Researcher: The target is an XRE family transcriptional regulator from the Microgenomates group, possibly just one domain of it.

Target sequence: MNKQKLYTFDEDFKKRLEDPKFKKEWDKSEPERLLGHSLMEMIIKRKTDYKKLAKKTKISEETIGDIILGFTNPKLSLLKKLASSLDSKLVLRFE

Starting minibinder: MKHYESYEDLTAEERSAFPFIVRQPFFTKDEDLIRRQTARLLEKAEVPDEDVLVVVQDDDGDDGGASGRLFLFASEDAAMRFYAVVSQ

Modelled complex:
Amino acid sequence: MNKQKLYTFDEDFKKRLEDPKFKKEWDKSEPERLLGHSLMEMIIKRKTDYKKLAKKTKISEETIGDIILGFTNPKLSLLKKLASSLDSKLVLRFE
Amino acid sequence: MKHYESYEDLTAEERSAFPFIVRQPFFTKDEDLIRRQTARLLEKAEVPDEDVLVVVQDDDGDDGGASGRLFLFASEDAAMRFYAVVSQ
């Protein structure tokens, strides 16, 4: 069937999370991915970008991007700097 | 992988062949960094270059400083693997 509208995966993903089997597999996601997603959400909320964060934290844009995209496993001290520059509190839980 | 400056630059054939779309913001305007991160994301998602098209979407409608990219996939499986890599 020819789809006339642009289909976005974001809407499909939200529907997939209603499926208990899919949600169970998604919840096994690596903590690095969750960290990156949380940082990305905060960058959007604070209306900032990698360059502004790099200036405030003295962390390179590439390192910030790598953390957000889940390519690297940063030290907690670096995460504290990022949280502080985003006026945010770093909260960690073992569940 | 092929890069397009806008969605309108795609042919009707290309749009039909690559119907599964994931948006990925890059919070930088450094195009070289975006291309390196794109290559790493696709490699991690195990998506061959021929199975994806990348489209610039600078009009994200937000003052977040984002340079948007649309990733168009030929298969739902490739789109799902990519989405799992990039986090929502």
């Amino acid at each position: 069937m020819n789809k006339q509208k642009l289909y976005t995966f974001d809407e499909d993903f939200k529907k997939r999370l209603e499926d208990p089997k899919f949600k169970k597999e998604w919840d096994k996601s690596e903590p690095e991915r969750l960290l990156g997603h949380s940082l990305m959400e905060m960058i959007i909320k604070r209306k900032t970008d990698y360059k502004k964060l790099a200036k405030k934290t003295k962390i390179s844009e590439e390192t910030i991007g790598d953390i957000i995209l889940g390519f690297t496993n940063p030290k907690l001290s670096l995460l504290k700097k990022l949280a502080s520059s985003l006026d945010s509190k770093l909260v960690l839980r073992f569940e | 992988m092929k890069h397009y400056e806008s969605y309108e630059d795609l042919t009707a054939e290309e749009r039909s062949a690559f119907p599964f779309i994931v948006r990925q913001p890059f919070f930088t305007k450094d195009e070289d960094l975006i291309r390196r991160q794109t290559a790493r994301l696709l490699e991690k998602a195990e998506v061959p270059d021929e199975d994806v098209l990348v489209v610039v979407q600078d009009d994200d409608g937000d003052d977040g400083g984002a340079s948007g990219r649309l990733f168009l996939f030929a298969s739902e499986d490739a789109a799902m693997r990519f989405y799992a890599v990039v986090s929502q």

All structures and binding outcomes here are computed, and none is measured.

What does F27G do in a binder loop?

Modeller: The predicted effect is positive. Phe27 lies against the target's Met40, Ile43, Ile44 and Tyr50. Glycine gives up that packing but keeps the backbone hydrogen bonding to Tyr50 and adds to it. The pose shifts, bringing the binder's Gln37, Gly65 and Gln88 into new contacts, so removing the ring may let the partners settle together better. This candidate becomes the template for further changes.

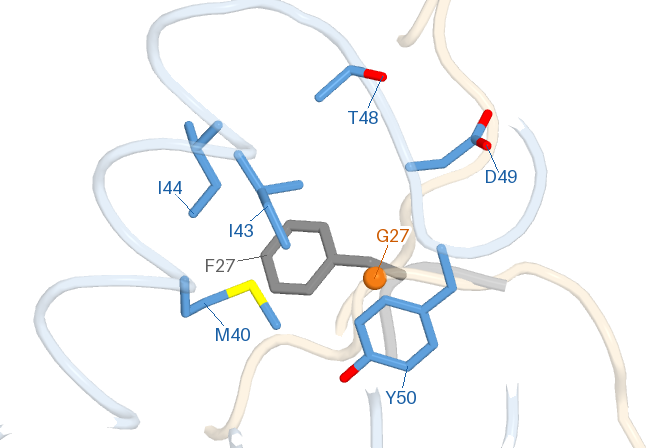
F27G beside target Met40, Ile43, Ile44 and Tyr50, with the old side chain gray, the new one orange and target residues blue. Throughout, dashed lines are the polar contacts of just the one model drawn; the text goes by what most predictions agree on, which may be fewer bonds.

Researcher: What about S87P, in the binder's tail?

Modeller: It is predicted to improve binding. Serine only grazes the target's Trp26 and Arg33, whereas proline nestles against Gly36, His37, Ile68 and Leu69. A compact, nonpolar ring plausibly suits this largely hydrophobic patch and steadies the tail. Pro87 joins the template.

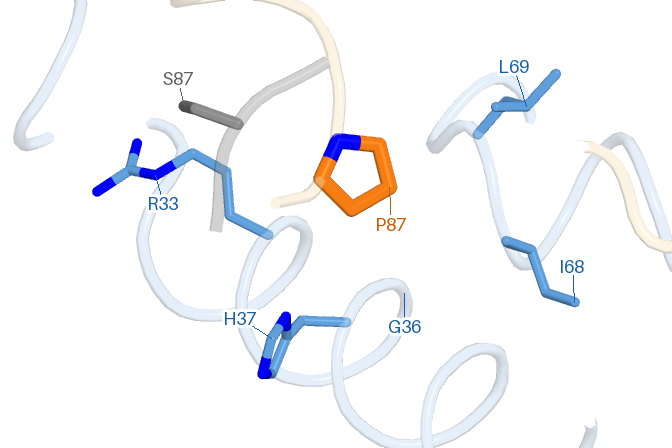
S87P near target Gly36, His37, Ile68 and Leu69, with the old binder superimposed on the new pose.

Researcher: And P19Y in a loop, together with D77W in the third helix?

Modeller: The predicted effect is neutral. Pro19 hardly reaches the target's Gln4, while tyrosine rests against Gln4, Lys5 and Tyr7. Trp77 lies against the target's Arg16, but the salt bridge from Asp77 is gone. Gain and loss may cancel, though the pair cannot be separated. The template stays.

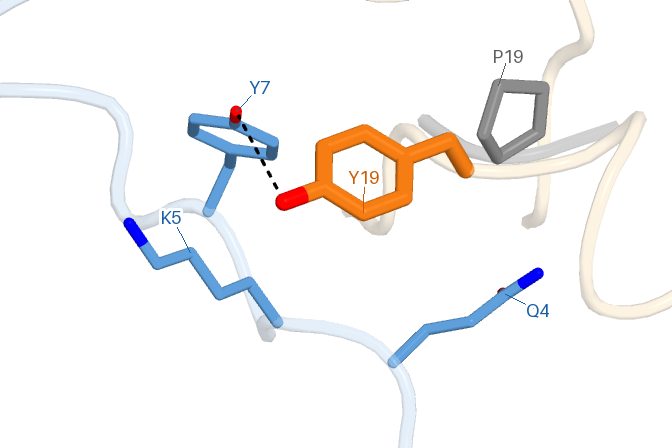
P19Y with target Gln4, Lys5 and Tyr7.

Researcher: How does G27Y fare?

Modeller: The modelled interface deteriorates sharply. Tyrosine covers the target's Met40, Ile43, Ile44 and Tyr50, much as phenylalanine did. However, glycine's extra backbone bond to Tyr50 disappears, as do contacts from binder Pro25 to target Met40 and binder Pro87 to target Gly36. The ring seems to cost more in overall fit than it gains locally, so Gly27 remains.

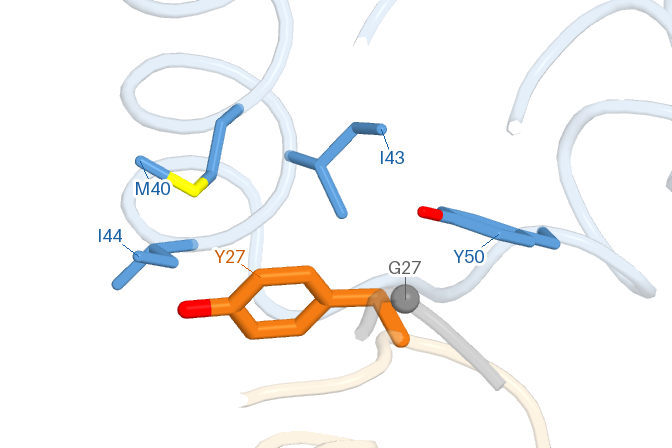
G27Y with target Met40, Ile43, Ile44 and Tyr50.

Researcher: What happens with R36F, in the second helix?

Modeller: It is predicted to impair binding severely. Arg36 forms a salt bridge with the target's Glu62, and with phenylalanine there the binder has no reliable placement. An uncharged ring cannot pair with that carboxylate, which probably explains the loss. The template keeps arginine.

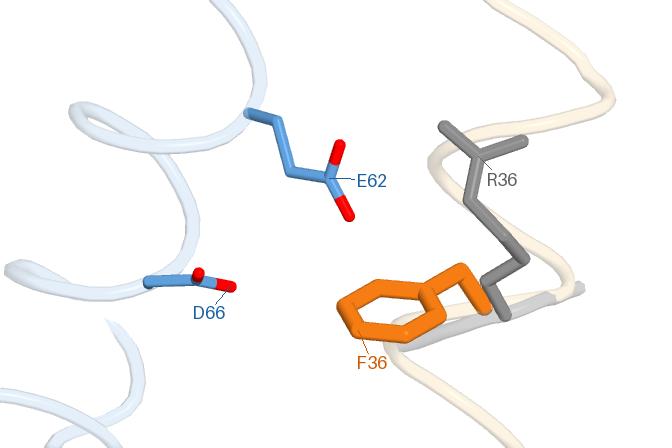
R36F overlaid on the earlier pose, near target Glu62 and Asp66.

Researcher: And L33D, in the same helix?

Modeller: The predicted effect is strongly negative. Leu33 leans against the target's Glu61 and Glu62, while the aspartate candidate cannot be positioned with confidence. It likely both removes packing and sets a negative charge against acidic neighbours. Leucine stays.

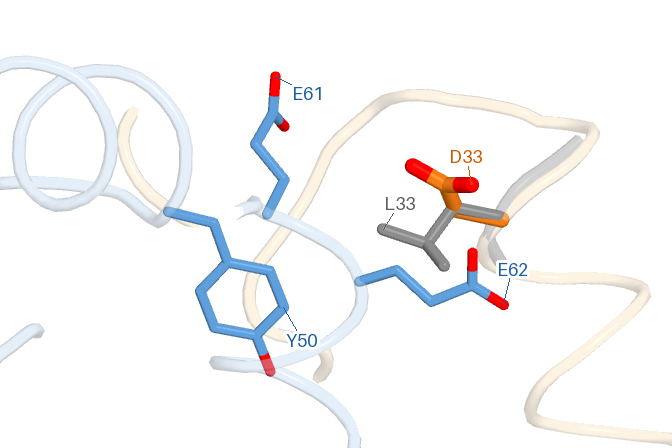
L33D overlaid on the earlier pose, near target Tyr50, Glu61 and Glu62.

Researcher: What does A84S do in the third helix?

Modeller: The modelled interface improves. Alanine sits against the target's Phe22 and Trp26, while serine only brushes Phe13 and Trp26, so local contacts do not explain the gain. Elsewhere, the binder's Tyr7, Phe20 and Ile21 pick up contacts with the target's Leu6, Phe9 and Thr8, respectively. Binder Glu76 no longer crowds the like-charged target Asp12, though binder Asp77 loses its salt bridge to Arg16. Ser84 is carried forward.

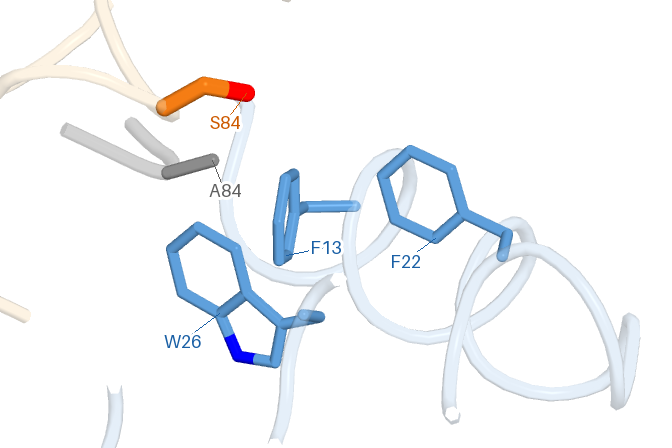
A84S with target Phe13, Phe22 and Trp26.

Researcher: What about Q57D with V86I, both in loops?

Modeller: Together they are predicted to improve binding. Position 57 has no consistent target contact with either residue, and Ile86 just reaches the target's Arg33, which valine does not. The binder's Asp77 bridge returns and its Met80 meets target Asp12, but the Glu76 charge clash also returns and the contacts just gained by Tyr7, Phe20 and Ile21 vanish. No clear cause emerges, and neither change can take the credit alone. Both enter the template.

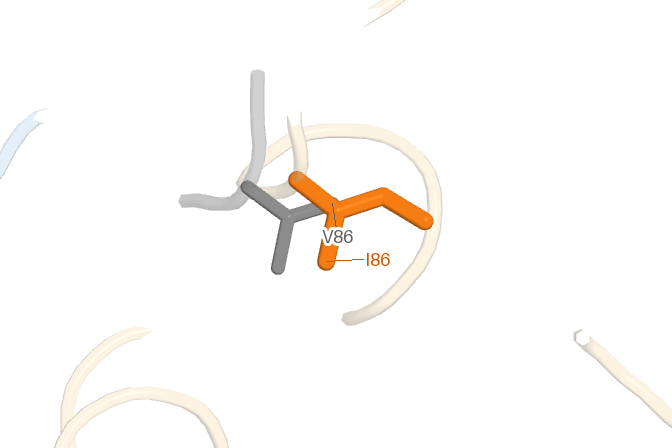
V86I, with no target residue near enough to draw.

Researcher: And P25G in the first strand, with Q37V in the second helix?

Modeller: The predicted effect is heavily negative. In the template, Pro25 touches the target's Met40 and Ile44, while Gln37 lies along Gly65, Leu69 and Phe71 and hydrogen bonds to Asp66. The candidate has no dependable binding position. Glycine lacks proline's ring, and valine lacks glutamine's reach and amide, so either could be responsible. Neither is kept.

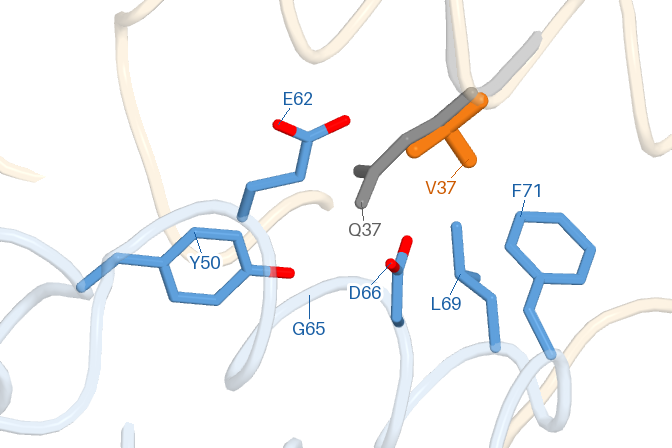
Q37V overlaid on the earlier pose, near target Gly65, Asp66, Leu69 and Phe71.

Researcher: How about R36L with Y83R, in the second and third helices?

Modeller: The modelled interface deteriorates badly, leaving the binder's position uncertain. Leucine cannot reproduce Arg36's salt bridge to the target's Glu62, echoing R36F. Arginine at 83 replaces a ring lying against the target's Phe9 and Phe13 with a charge, probably a poor match, although its share of the damage is unknown. The template is unchanged.

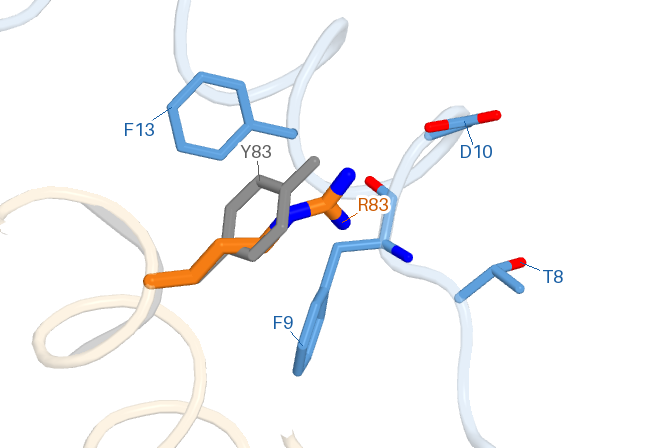
Y83R overlaid on the earlier pose, near target Thr8, Phe9, Asp10 and Phe13.

Researcher: What does F26K do in the first strand?

Modeller: It is predicted to impair binding greatly. Phe26 makes only glancing contact with the target's Met40, Tyr50 and Leu69, yet lysine leaves no convincing arrangement of the complex. Such light contacts hardly explain that. Perhaps the ring supports the binder's own fold, or a charge is unwelcome in these nonpolar surroundings. Phe26 stays.

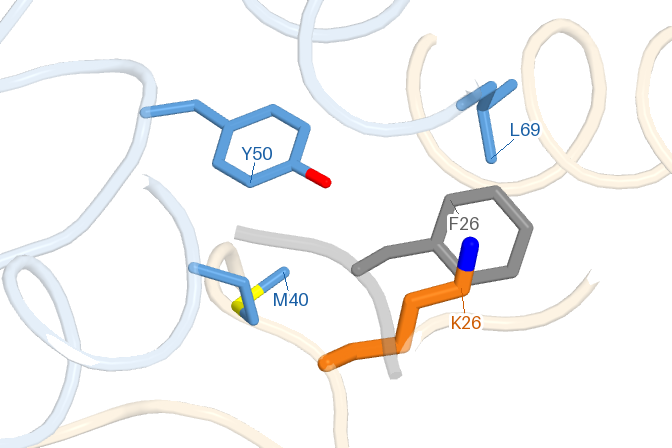
F26K with target Met40, Tyr50 and Leu69.

Researcher: And L33H combined with P87N?

Modeller: The predicted effect is strongly negative. His33 exchanges leucine's contact with the target's Glu61 for Tyr50 and hydrogen bonds to Glu62, but binder Asp30 now sits near the like-charged Glu61. Asn87 abandons proline's snug site and only skims the target's Trp26, Arg33 and His37. Either change could contribute, and both are dropped.

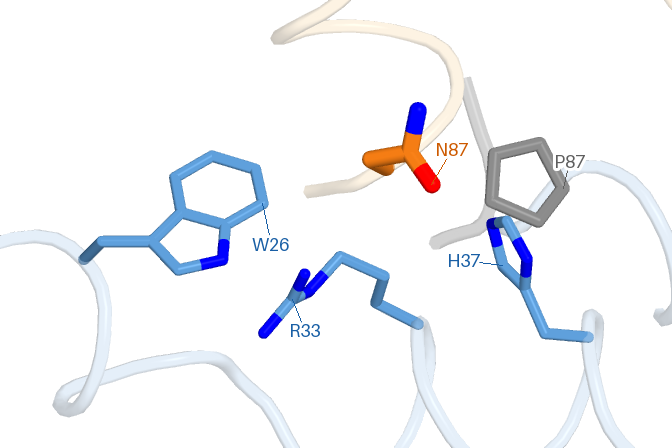
P87N near target Trp26, Arg33 and His37, with the old binder superimposed on the new pose.

Researcher: What about Q24W, in the first strand?

Modeller: The modelled interface is about as good as before. Glutamine scarcely meets the target's Leu69, whereas tryptophan spreads over Met40, Ile68 and Leu69, and binder Gln88 loses contact with target Trp26. The large ring is tolerated, but its added hydrophobic contact brings no clear predicted benefit. The template keeps Gln24.

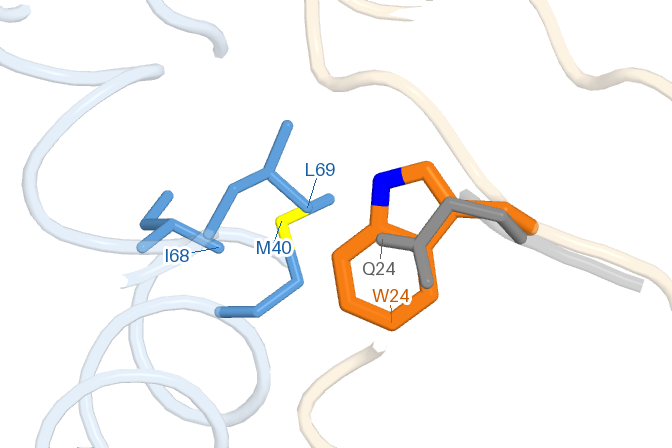
Q24W with target Met40, Ile68 and Leu69.

Researcher: How does A66G in a loop fare, with E76K in the third helix?

Modeller: The pair is predicted to improve binding. Lys76 rests against the target's Asp12 and forms a salt bridge, where glutamate put like charges together. Gly66, like alanine, only brushes the target's Thr48 and Asp49, but the neighbouring binder Gly65 gains backbone hydrogen bonding with Thr48. Charge pairing and a more pliable loop are both plausible causes, and neither is isolated. Both changes join the template.

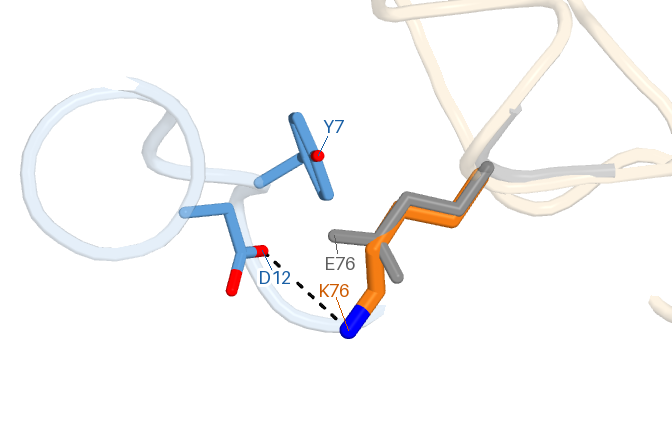
E76K with target Tyr7 and Asp12.

Researcher: And G27F on this template?

Modeller: The predicted effect is negative. The ring regains the target's Met40, Ile43, Ile44 and Tyr50, but the additional backbone bond to Tyr50 goes. So do backbone bonds from binder Gly65 to target Thr48 and binder Gln88 to target Arg33, although Gln88 gains one to His37. As with tyrosine, bulk here appears to disturb the wider fit. Glycine stays.

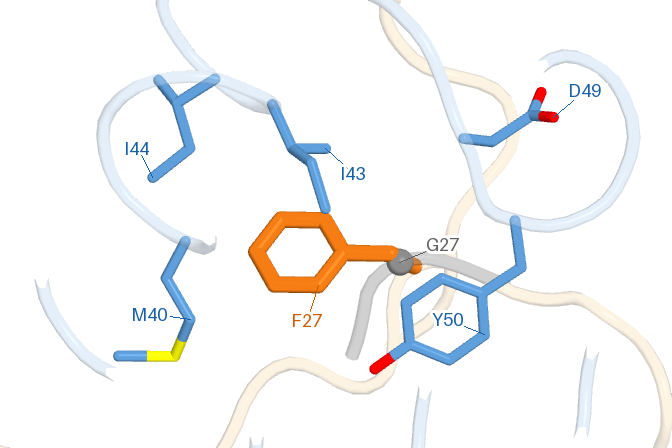
G27F with target Met40, Ile43, Ile44 and Tyr50.

Researcher: What does R40K do in the second helix?

Modeller: Predicted binding is essentially unchanged. Lysine preserves arginine's salt bridge to the target's Asp66 and its contact with Phe71, and also pairs with Glu62. Either long, positive side chain seems to serve, so the template retains Arg40.

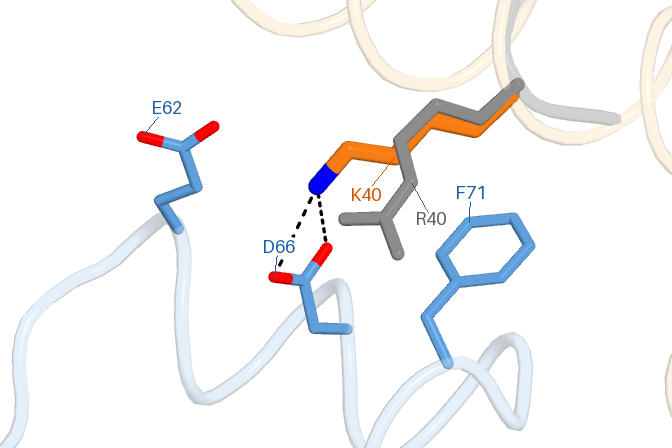
R40K with target Glu62, Asp66 and Phe71.

Researcher: What about P87K?

Modeller: The modelled interface deteriorates substantially. Lysine leaves proline's site at the target's Gly36, His37, Ile68 and Leu69, moving to Phe13 and Trp26 and forming a salt bridge with Asp10. The binder's Pro25, Gln37 and Lys76 also lose packing, and its Asp30 approaches target Glu61. The new bridge apparently cannot make up for dislodging the tail. Pro87 stays.

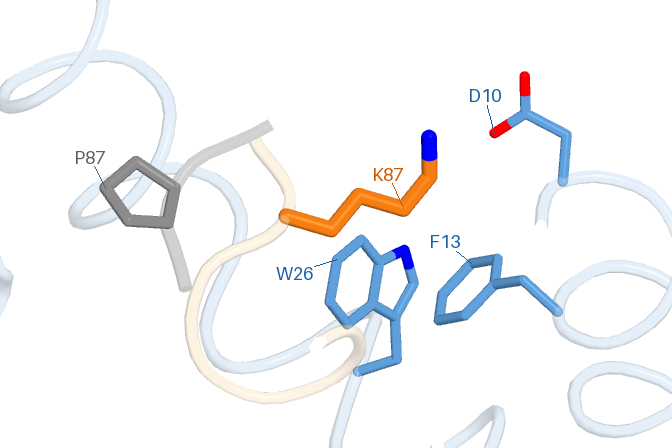
P87K near target Asp10, Phe13 and Trp26, with the old binder superimposed on the new pose.

Researcher: Which design comes out best overall?

Modeller: The template carrying F27G, Q57D, A66G, E76K, A84S, V86I and S87P. It is predicted to bind far better than the start, with a confidently modelled interface.

Final sequence: MKHYESYEDLTAEERSAFPFIVRQPFGTKDEDLIRRQTARLLEKAEVPDEDVLVVVDDDDGDDGGGSGRLFLFASKDAAMRFYSVIPQ

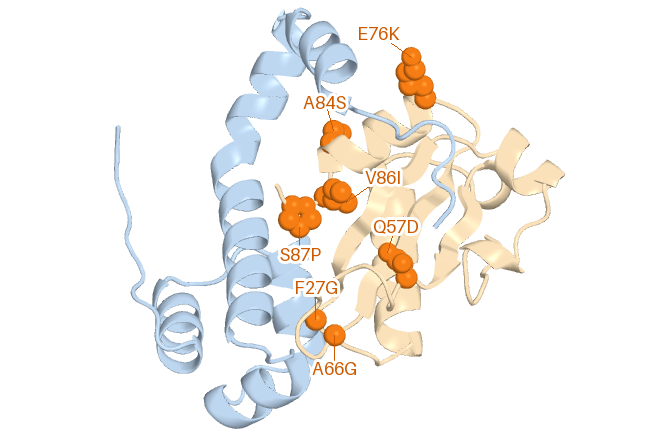
The whole final complex, with the target pale blue, the binder pale orange and side chains that differ from the start as orange spheres.

Researcher: What does this target want from a binder?

Modeller: The predictions favor positive side chains facing its acidic residues: arginine at binder position 36 for Glu62, and arginine or lysine at 40 for Asp66. Lysine at 76 pairs with Asp12, though it is only assessed alongside Gly66. Binder Leu33 supplies nonpolar contact with the target's Glu61 and Glu62, while binder Gln37 reaches Asp66, Leu69 and Phe71.

They also favor compact residues in key places: glycine at binder position 27, whose backbone bonds to the target's Tyr50, and proline at 87 against Gly36, His37, Ile68 and Leu69. In the final model, the binder's Val22, Met80, Tyr83 and Ser84 together cover the target's aromatic Phe9, Phe13, Phe22 and Trp26, although only position 84 is varied on its own.

On the binder, the predictions argue against aromatic rings at 27, lysine at 26 or 87, aspartate at 33 and losing the charge at 36. Extra contact, as with tryptophan at 24, need not help, and a local gain can come at the expense of the fit across the rest of the interface.